# Fitting a helical minibinder to a bacterial CoA-binding domain

The site on this bacterial CoA-binding domain-containing protein mixes nonpolar side chains with charged groups and exposed loop backbone. A binder has to cover the nonpolar surface without stranding polar atoms that would otherwise bond to water. All structures and effects on binding here are computed, not measured, and may be mistaken.

Target sequence: MSKTLVVGASTNPGRYSNTAIRRLVDNNIETTAFGIRGGTVSGVQIKDNLVDFQNIDTVTLYLSPKNQKEYYQQVVDLKPKRVIFNPGTENPEFYKILENAGIAVEVSCTLVLLATGQY

Starting binder, 70 residues: DEEDEDETEAEKLERKLREVEENFAKYEKKTWKLVVKKTGDPKKAFKEFVKLVKETFKHFMEALLDDLEN

Predicted structure:
């Protein structure tokens, strides 16, 4: 069973992370969410501590490269199979960290992957 | 490429716009391949491609605006 963690989650419907949570749930993907403001989107509780997540297959990032820096090790410690870098989150420094840890880097748009059945 | 030199704000934004251009071209190419793989009908594939590419470009632009406010 493939579980996804949305990092940079928001209750603001104008944010792509919000759309991503809704689309993931609509596609019957087990979905969890991390964001500093909390809240709930499509029945998914947004938690504010990355250490609370376990058994994550896919991390999908909606954080700028600057805001990713404080989470590098925590994301590695989740031991996901892949990390998806959505538009505007591209971070070659983090690619190297993930690849050295044996974690696949996917530079893609989650919404496009879902829409095309390639998630 | 000397990314850690002092840049003017305009030079920084121009570099980020070039990065978006390069990344968008890659996303565009990948999107076409994914849409064609999903459907064999070229006209349906192209309509979906246009829709998804518009959304992806908007996503890049909004991410740049968010970065500017940061």
């Amino acid at each position: 069973m493939s579980k996804t963690l949305v990092v940079g989650a928001s209750t603001n419907p104008g944010r792509y992370s919000n759309t991503a949570i809704r689309r993931l749930v609509d596609n019957n993907i087990e979905t969890t969410a991390f964001g500093i403001r909390g809240g709930t989107v499509s029945g998914v509780q947004i938690k504010d501590n990355l250490v609370d997540f376990q058994n994550i297959d896919t991390v999908t990032l909606y954080l700028s490269p600057k805001n990713q820096k404080e989470y590098y090790q925590q994301v590695v410690d989740l031991k996901p199979k892949r990390v998806i870098f959505n538009p505007g989150t591209e971070n070659p420094e983090f690619y190297k960290i993930l690849e050295n840890a044996g974690i696949a880097v996917e530079v893609s748009c989650t919404l496009v992957l879902l829409a095309t059945g390639q998630y | 490429d000397e990314e850690d030199e002092d840049e003017t704000e305009a030079e920084k934004l121009e570099r980020k716009l070039r990065e978006v251009e390069e990344n968008f071209a890659k996303y565009e190419k990948k999107t076409w391949k994914l849409v064609v793989k999903k459907t064999g009908d070229p006209k349906k594939a192209f309509k979906e491609f246009v829709k998804l590419v518009k959304e992806t470009f908007k996503h890049f632009m909004e991410a740049l605006l968010d970065d500017l406010e940061n």

Every change is made in the binder. Each trial is compared with the parent sequence, the best design up to that point.

## The central patch and its polar rim

Trial 1 changes Thr56 to Ile in helix 2. The starting design has no reliable modelled pose, so the threonine has no known partners. The predicted effect is strongly positive, and this variant becomes the parent sequence. Ile56 rests against target Pro87, Cys109 and Val112, a nonpolar patch that probably suits a hydrocarbon side chain better than a hydroxyl.

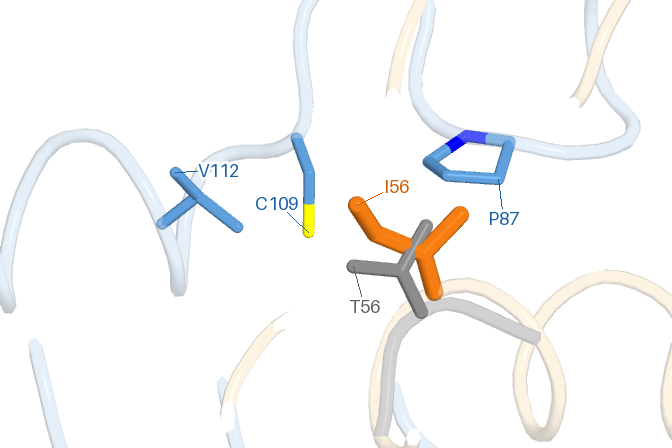
Thr56 to Ile beside target Pro87, Cys109 and Val112, with the old side chain gray, the new one orange and target residues blue. Dashes in these pictures mark polar contacts in a single prediction; the text goes by what most predictions agree on, which may be fewer bonds.

Trial 2 changes Asn23, which lies against target Glu90 from helix 1, to His. The variant ranks far worse and has no dependable pose. The larger ring may not fit, though no contacts are available to confirm this.

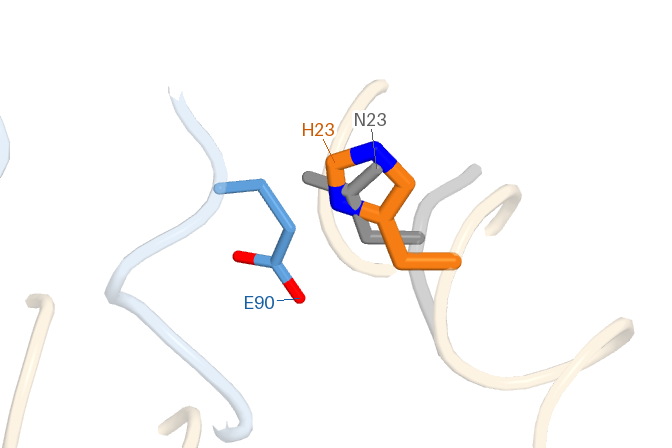
Asn23 to His, shown with target Glu90.

Trial 3 changes Glu55 to Ile and Asp66 to Glu, both in helix 2. Glu55 touches and hydrogen-bonds to target Tyr16, while Asp66 forms a salt bridge with target Arg15. The pair is predicted to be harmful. Glu66 keeps the salt bridge, and Ile55 touches target Tyr16 and Leu111 but cannot hydrogen-bond. That loss is a plausible cause, although neither change is tested alone.

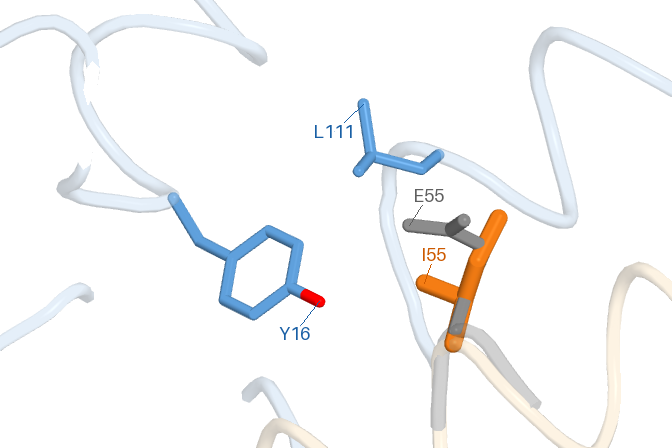
Glu55 to Ile near target Tyr16 and Leu111.

## The target helix and neighboring loops

Trial 4 changes Lys38 to Asn in helix 1. The lysine contacts target Thr116 and hydrogen-bonds to the backbone of target Ala115. The change is predicted to be harmless but brings no gain, so the parent sequence stays. Asn38 retains only the Thr116 contact, suggesting that the hydrogen bond contributes little.

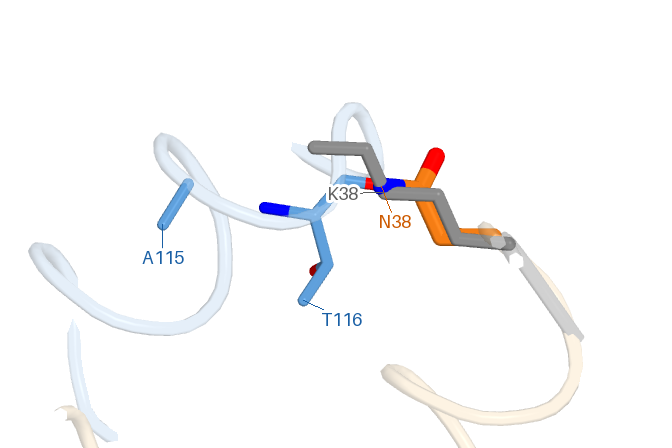
Lys38 to Asn beside target Ala115 and Thr116.

Trial 5 changes His59 to Asn and Phe60 to Met in helix 2. His59 touches target Tyr16, Pro87 and Leu111, and Phe60 covers target Pro87, Gly88 and Glu90. This variant ranks worse. Asn59 no longer reaches Leu111, and Met60 keeps only Pro87. The reduced coverage may outweigh new polar contacts elsewhere, including a salt bridge from binder Glu55 to target Arg23.

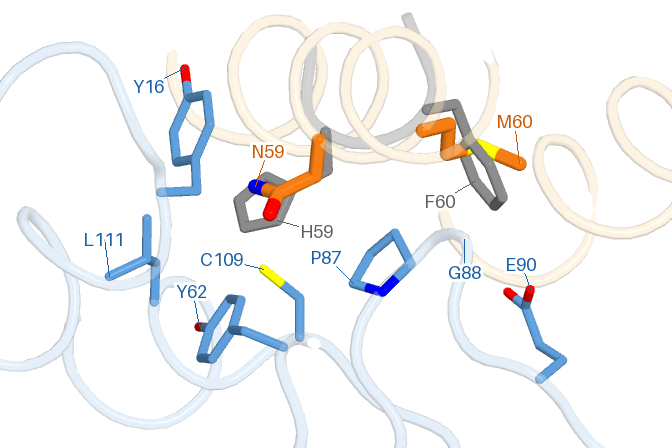
His59 to Asn and Phe60 to Met among target Tyr16, Pro87, Gly88, Glu90 and Leu111.

Trial 6 changes Leu52 to Val in helix 2, where the leucine sits against target Val112 and Ala115. This is predicted to weaken binding greatly, and no trustworthy pose remains. Valine is also nonpolar, but it is shorter and less favorable in a helix, either of which could matter.

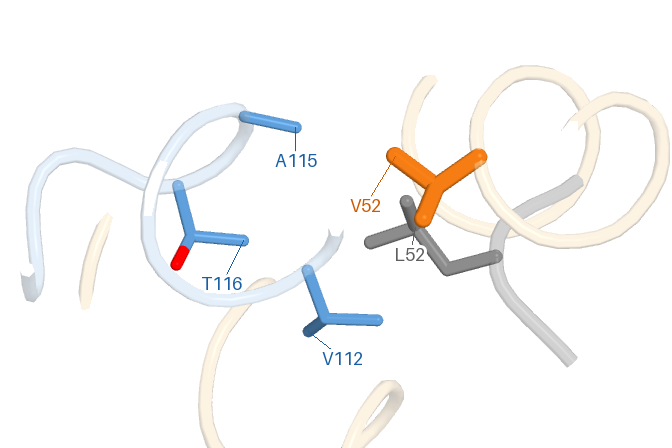
Leu52 to Val opposite target Val112, Ala115 and Thr116.

Trial 7 changes Lys38 to Phe and Leu52 to Ser, the residues that together meet target Val112, Ala115 and Thr116. The predicted effect is strongly negative. Phe38 touches Thr116 and Ser52 touches Val112, but both lose Ala115, and binder Thr31 and Leu34 also lose contacts with this target helix. Given the valine result, removing the leucine is the likelier cause.

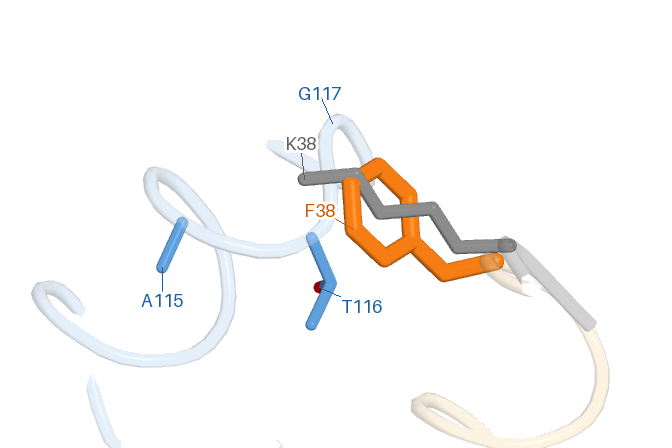
Lys38 to Phe near target Ala115, Thr116 and Gly117.

## The loops around Arg15 and Pro87

Trial 8 changes Phe60 to Tyr and Glu62 to Phe in helix 2. Phe60 covers target Pro87, Gly88 and Glu90. Glu62 lies against target Arg15 and Tyr16, forming a salt bridge with the former and a hydrogen bond to the backbone of the latter. The variant ranks far worse. Tyr60 keeps the phenylalanine's contacts and adds a hydrogen bond to Glu90, while Phe62 finds no stable partner. Either change could be responsible.

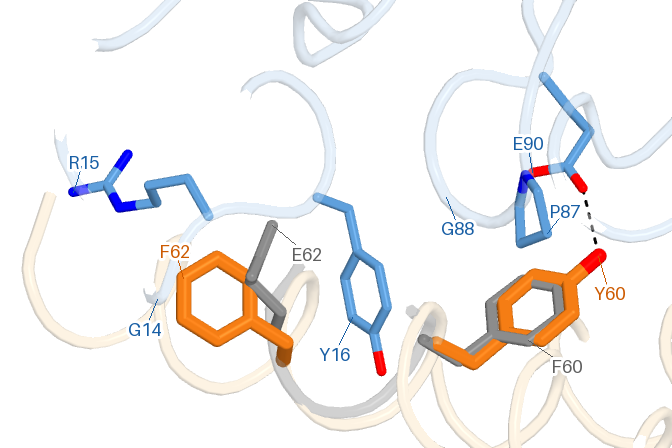
Phe60 to Tyr and Glu62 to Phe with target Arg15, Tyr16, Pro87, Gly88 and Glu90.

Trial 9 changes Lys37 to Asp and Ile56 to Arg. Lys37, in helix 1, only grazes target Gln118, whereas Ile56 occupies the target's Pro87, Cys109 and Val112 patch. The combination is predicted to be very damaging and yields no reliable pose. Burying a long, charged arginine on nonpolar surface is the probable problem, though Asp37 may contribute.

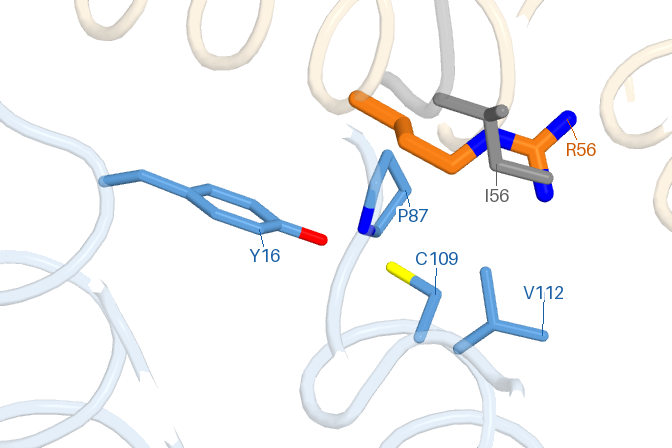
Ile56 to Arg at target Pro87, Cys109 and Val112.

Trial 10 changes Phe60 to Tyr alone, over target Pro87, Gly88 and Glu90. By itself, this is predicted to be very harmful. Tyr60 again hydrogen-bonds to Glu90, and, as in trial 8, binder Tyr27 loses its hydrogen bonds to that glutamate and to the backbone of target Phe85 and Asn86. The added hydroxyl may compete with Tyr27 and disturb its fit.

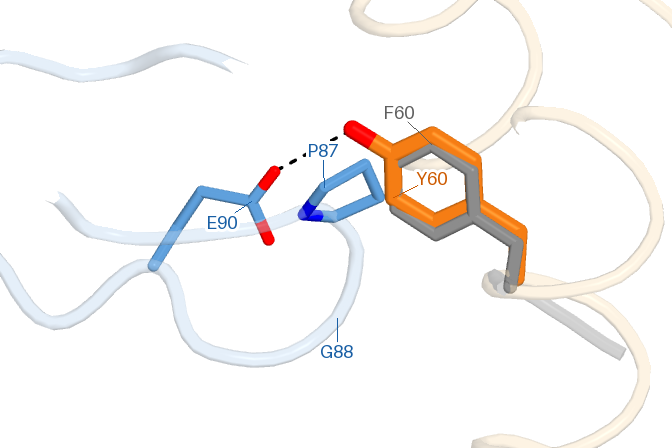
Phe60 to Tyr over target Pro87, Gly88 and Glu90.

## The helix 1 face and the flank of the site

Trial 11 changes Tyr27 to Ala and Leu34 to Tyr in helix 1. Besides making those hydrogen bonds, Tyr27 contacts target Asn86, Pro87, Glu90, Val107, Ser108 and Cys109. Leu34 touches target Thr116 and Gln118. The variant ranks far worse, with no credible pose. Removing so broadly engaged a ring probably leaves a gap, but crowding by Tyr34 cannot be excluded.

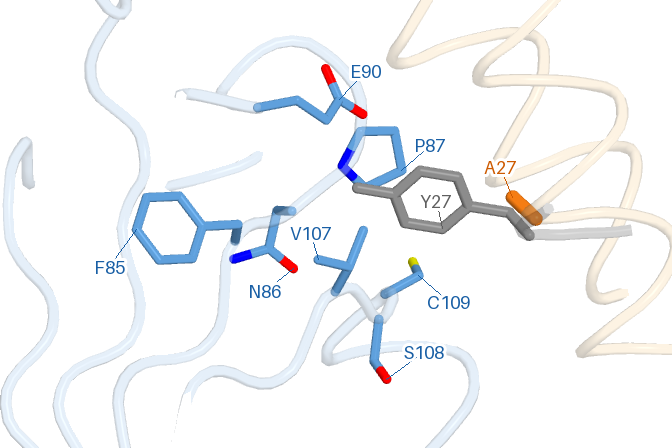
Tyr27 to Ala, laid onto the earlier design's pose, with target Phe85, Asn86, Pro87, Glu90, Val107, Ser108 and Cys109.

Trial 12 changes Lys38 to Leu and Glu48 to Asp. Lys38 meets target Ala115 and Thr116, and Glu48, in helix 2, just brushes Ala115. The predicted effect is sharply negative, and the pose becomes uncertain. The modest contacts of these residues do not explain so large a drop.

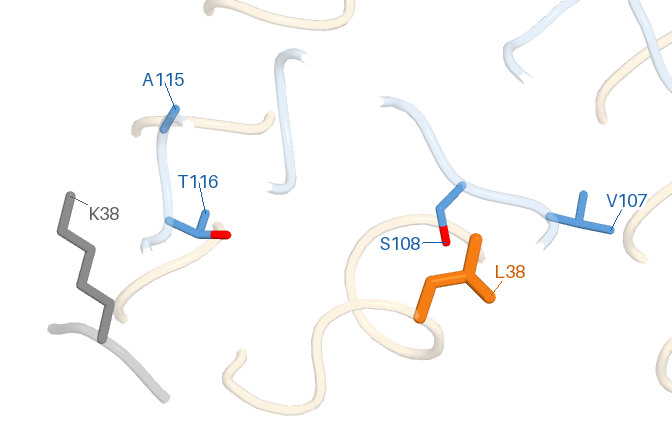
Lys38 to Leu, laid onto the earlier design's pose, near target Ala115 and Thr116.

Trial 13 changes Leu52 to Phe and Glu62 to Asp. Leu52 contacts target Val112 and Ala115, while Glu62 engages target Arg15 and Tyr16. Together the changes are predicted to weaken binding substantially. Phe52 keeps both partners, but Asp62 loses the salt bridge and backbone hydrogen bond and scarcely reaches Tyr16. Aspartate appears too short, and the bulkier Phe52 may also shift the binder, since binder Thr31 loses target Val112.

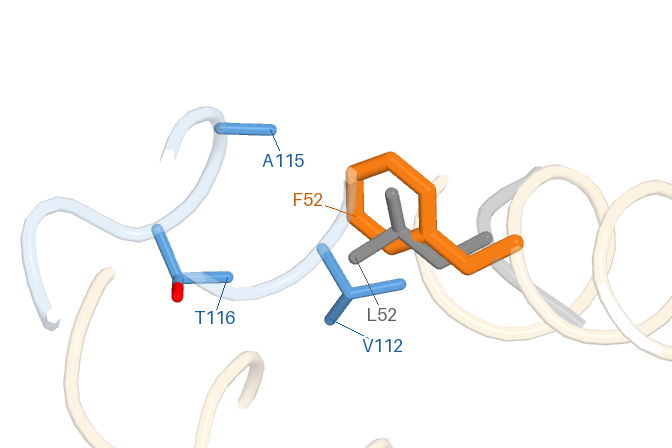
Leu52 to Phe against target Val112, Ala115 and Thr116.

## Around Tyr16 and Cys109

Trial 14 changes Glu48 to Pro and Glu55 to Asp. Glu48 makes marginal contact with target Ala115, and Glu55 touches and hydrogen-bonds to target Tyr16. The pair is predicted to be advantageous, and both changes enter the parent sequence. Pro48 has no lasting target contact, while Asp55 preserves both interactions with Tyr16. A shorter side chain may hold that bond with less flexibility, but the contacts do not reveal which change helps.

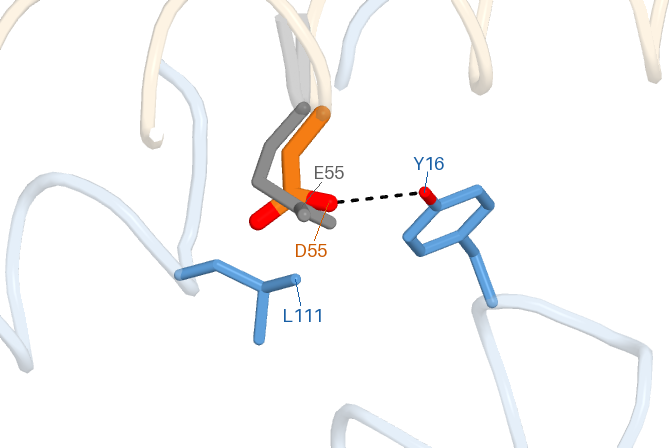
Glu55 to Asp beside target Tyr16 and Leu111.

Trial 15 changes Glu62, the partner of target Arg15 and Tyr16, to Met. The variant ranks far worse. Met62 only skims target Gly14 and Tyr16, and binder Asp55 and Lys58 also lose interactions with Tyr16. With the aspartate and phenylalanine variants, this suggests that the position needs both glutamate's charge and its reach.

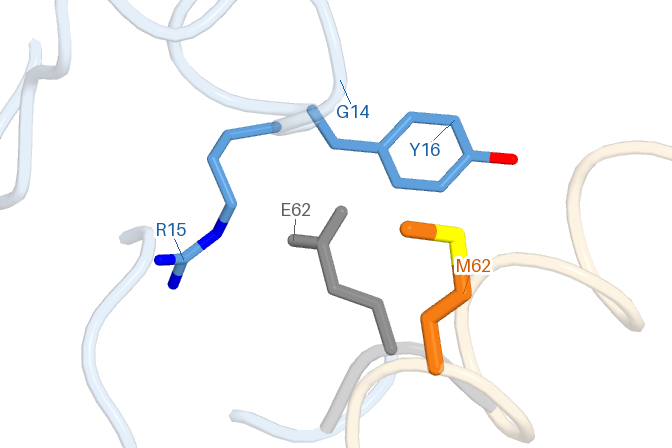
Glu62 to Met near target Gly14, Arg15 and Tyr16.

Trial 16 changes Thr31 to Tyr and Lys37 to Ser in helix 1. Thr31 touches target Val112, and Lys37 brushes target Gln118. These changes are predicted to be highly damaging. Tyr31 still contacts Val112, Ser37 has no consistent partner, and binder Tyr27 shifts its backbone hydrogen bonding from target Phe85 and Asn86 to Ser108. Crowding by the new ring is plausible but is not isolated from the serine's effect.

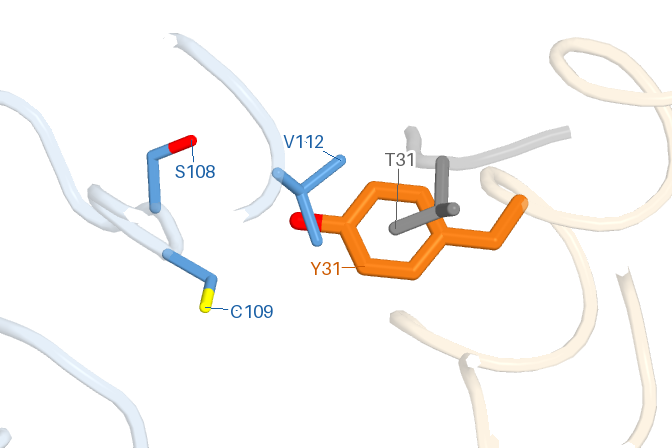
Thr31 to Tyr beside target Ser108, Cys109 and Val112.

Trial 17 changes His59 to Met and Asp67 to Glu in helix 2. His59 contacts target Tyr16, Pro87 and Leu111, while Asp67 has no steady partner. The pair is predicted to strengthen binding, and both changes are kept. Met59 adds target Cys109 to the histidine's contacts, and Glu67 lightly touches target Ser64 and Pro65. Flexible, nonpolar methionine may fill the patch better, though the credit cannot be separated. Binder Tyr27 trades its bond to target Asn86 for one to Ser108, so that shift is not necessarily costly.

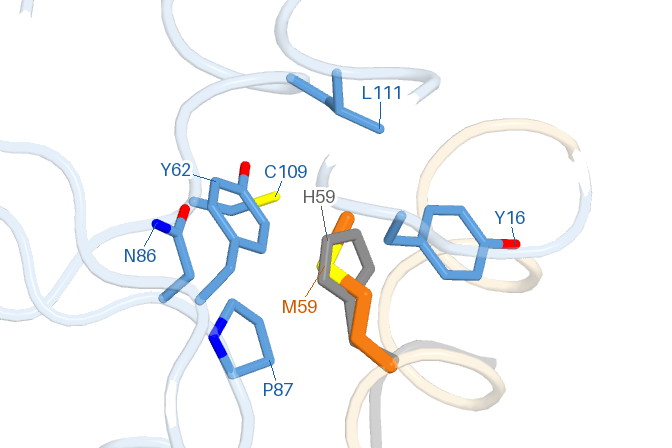
His59 to Met among target Tyr16, Pro87, Cys109 and Leu111.

## What the target wants from a binder

The best design carries Pro48, Asp55, Ile56, Met59 and Glu67. It ranks far better than the start, and its interface is predicted with confidence.

Final binder: DEEDEDETEAEKLERKLREVEENFAKYEKKTWKLVVKKTGDPKKAFKPFVKLVKDIFKMFMEALLDELEN

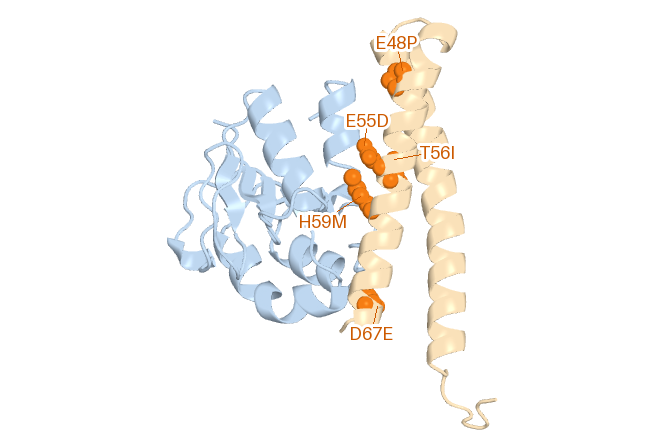
The final complex, with the target pale blue, the binder pale orange and side chains that differ from the start as orange spheres.

The predictions favor a closely fitted nonpolar center. Binder Ile56 and Met59 cover the target patch formed by Pro87, Cys109, Leu111 and Val112, with Leu52 against target Val112 and Ala115 and Phe60 over target Pro87 and Gly88. From helix 1, Tyr27 supplies a broad ring and a hydrogen bond to the target backbone, while Thr31 and Leu34 line the target helix.

At the rim, they favor acidic binder side chains: a full-length Glu62 for target Arg15 and the Tyr16 backbone, Asp55 to hydrogen-bond with Tyr16, and Asp66 as a further partner for Arg15. Binder position 38 tolerates either Lys or Asn.

Judging from single changes, the predictions argue against Thr at binder position 56, Val at 52, Tyr at 60, Met at 62 and His at 23. Paired changes suggest, less firmly, avoiding a charge at 56, a small residue at 27, a bulky ring at 31 or 52, and a shortened acid at 62.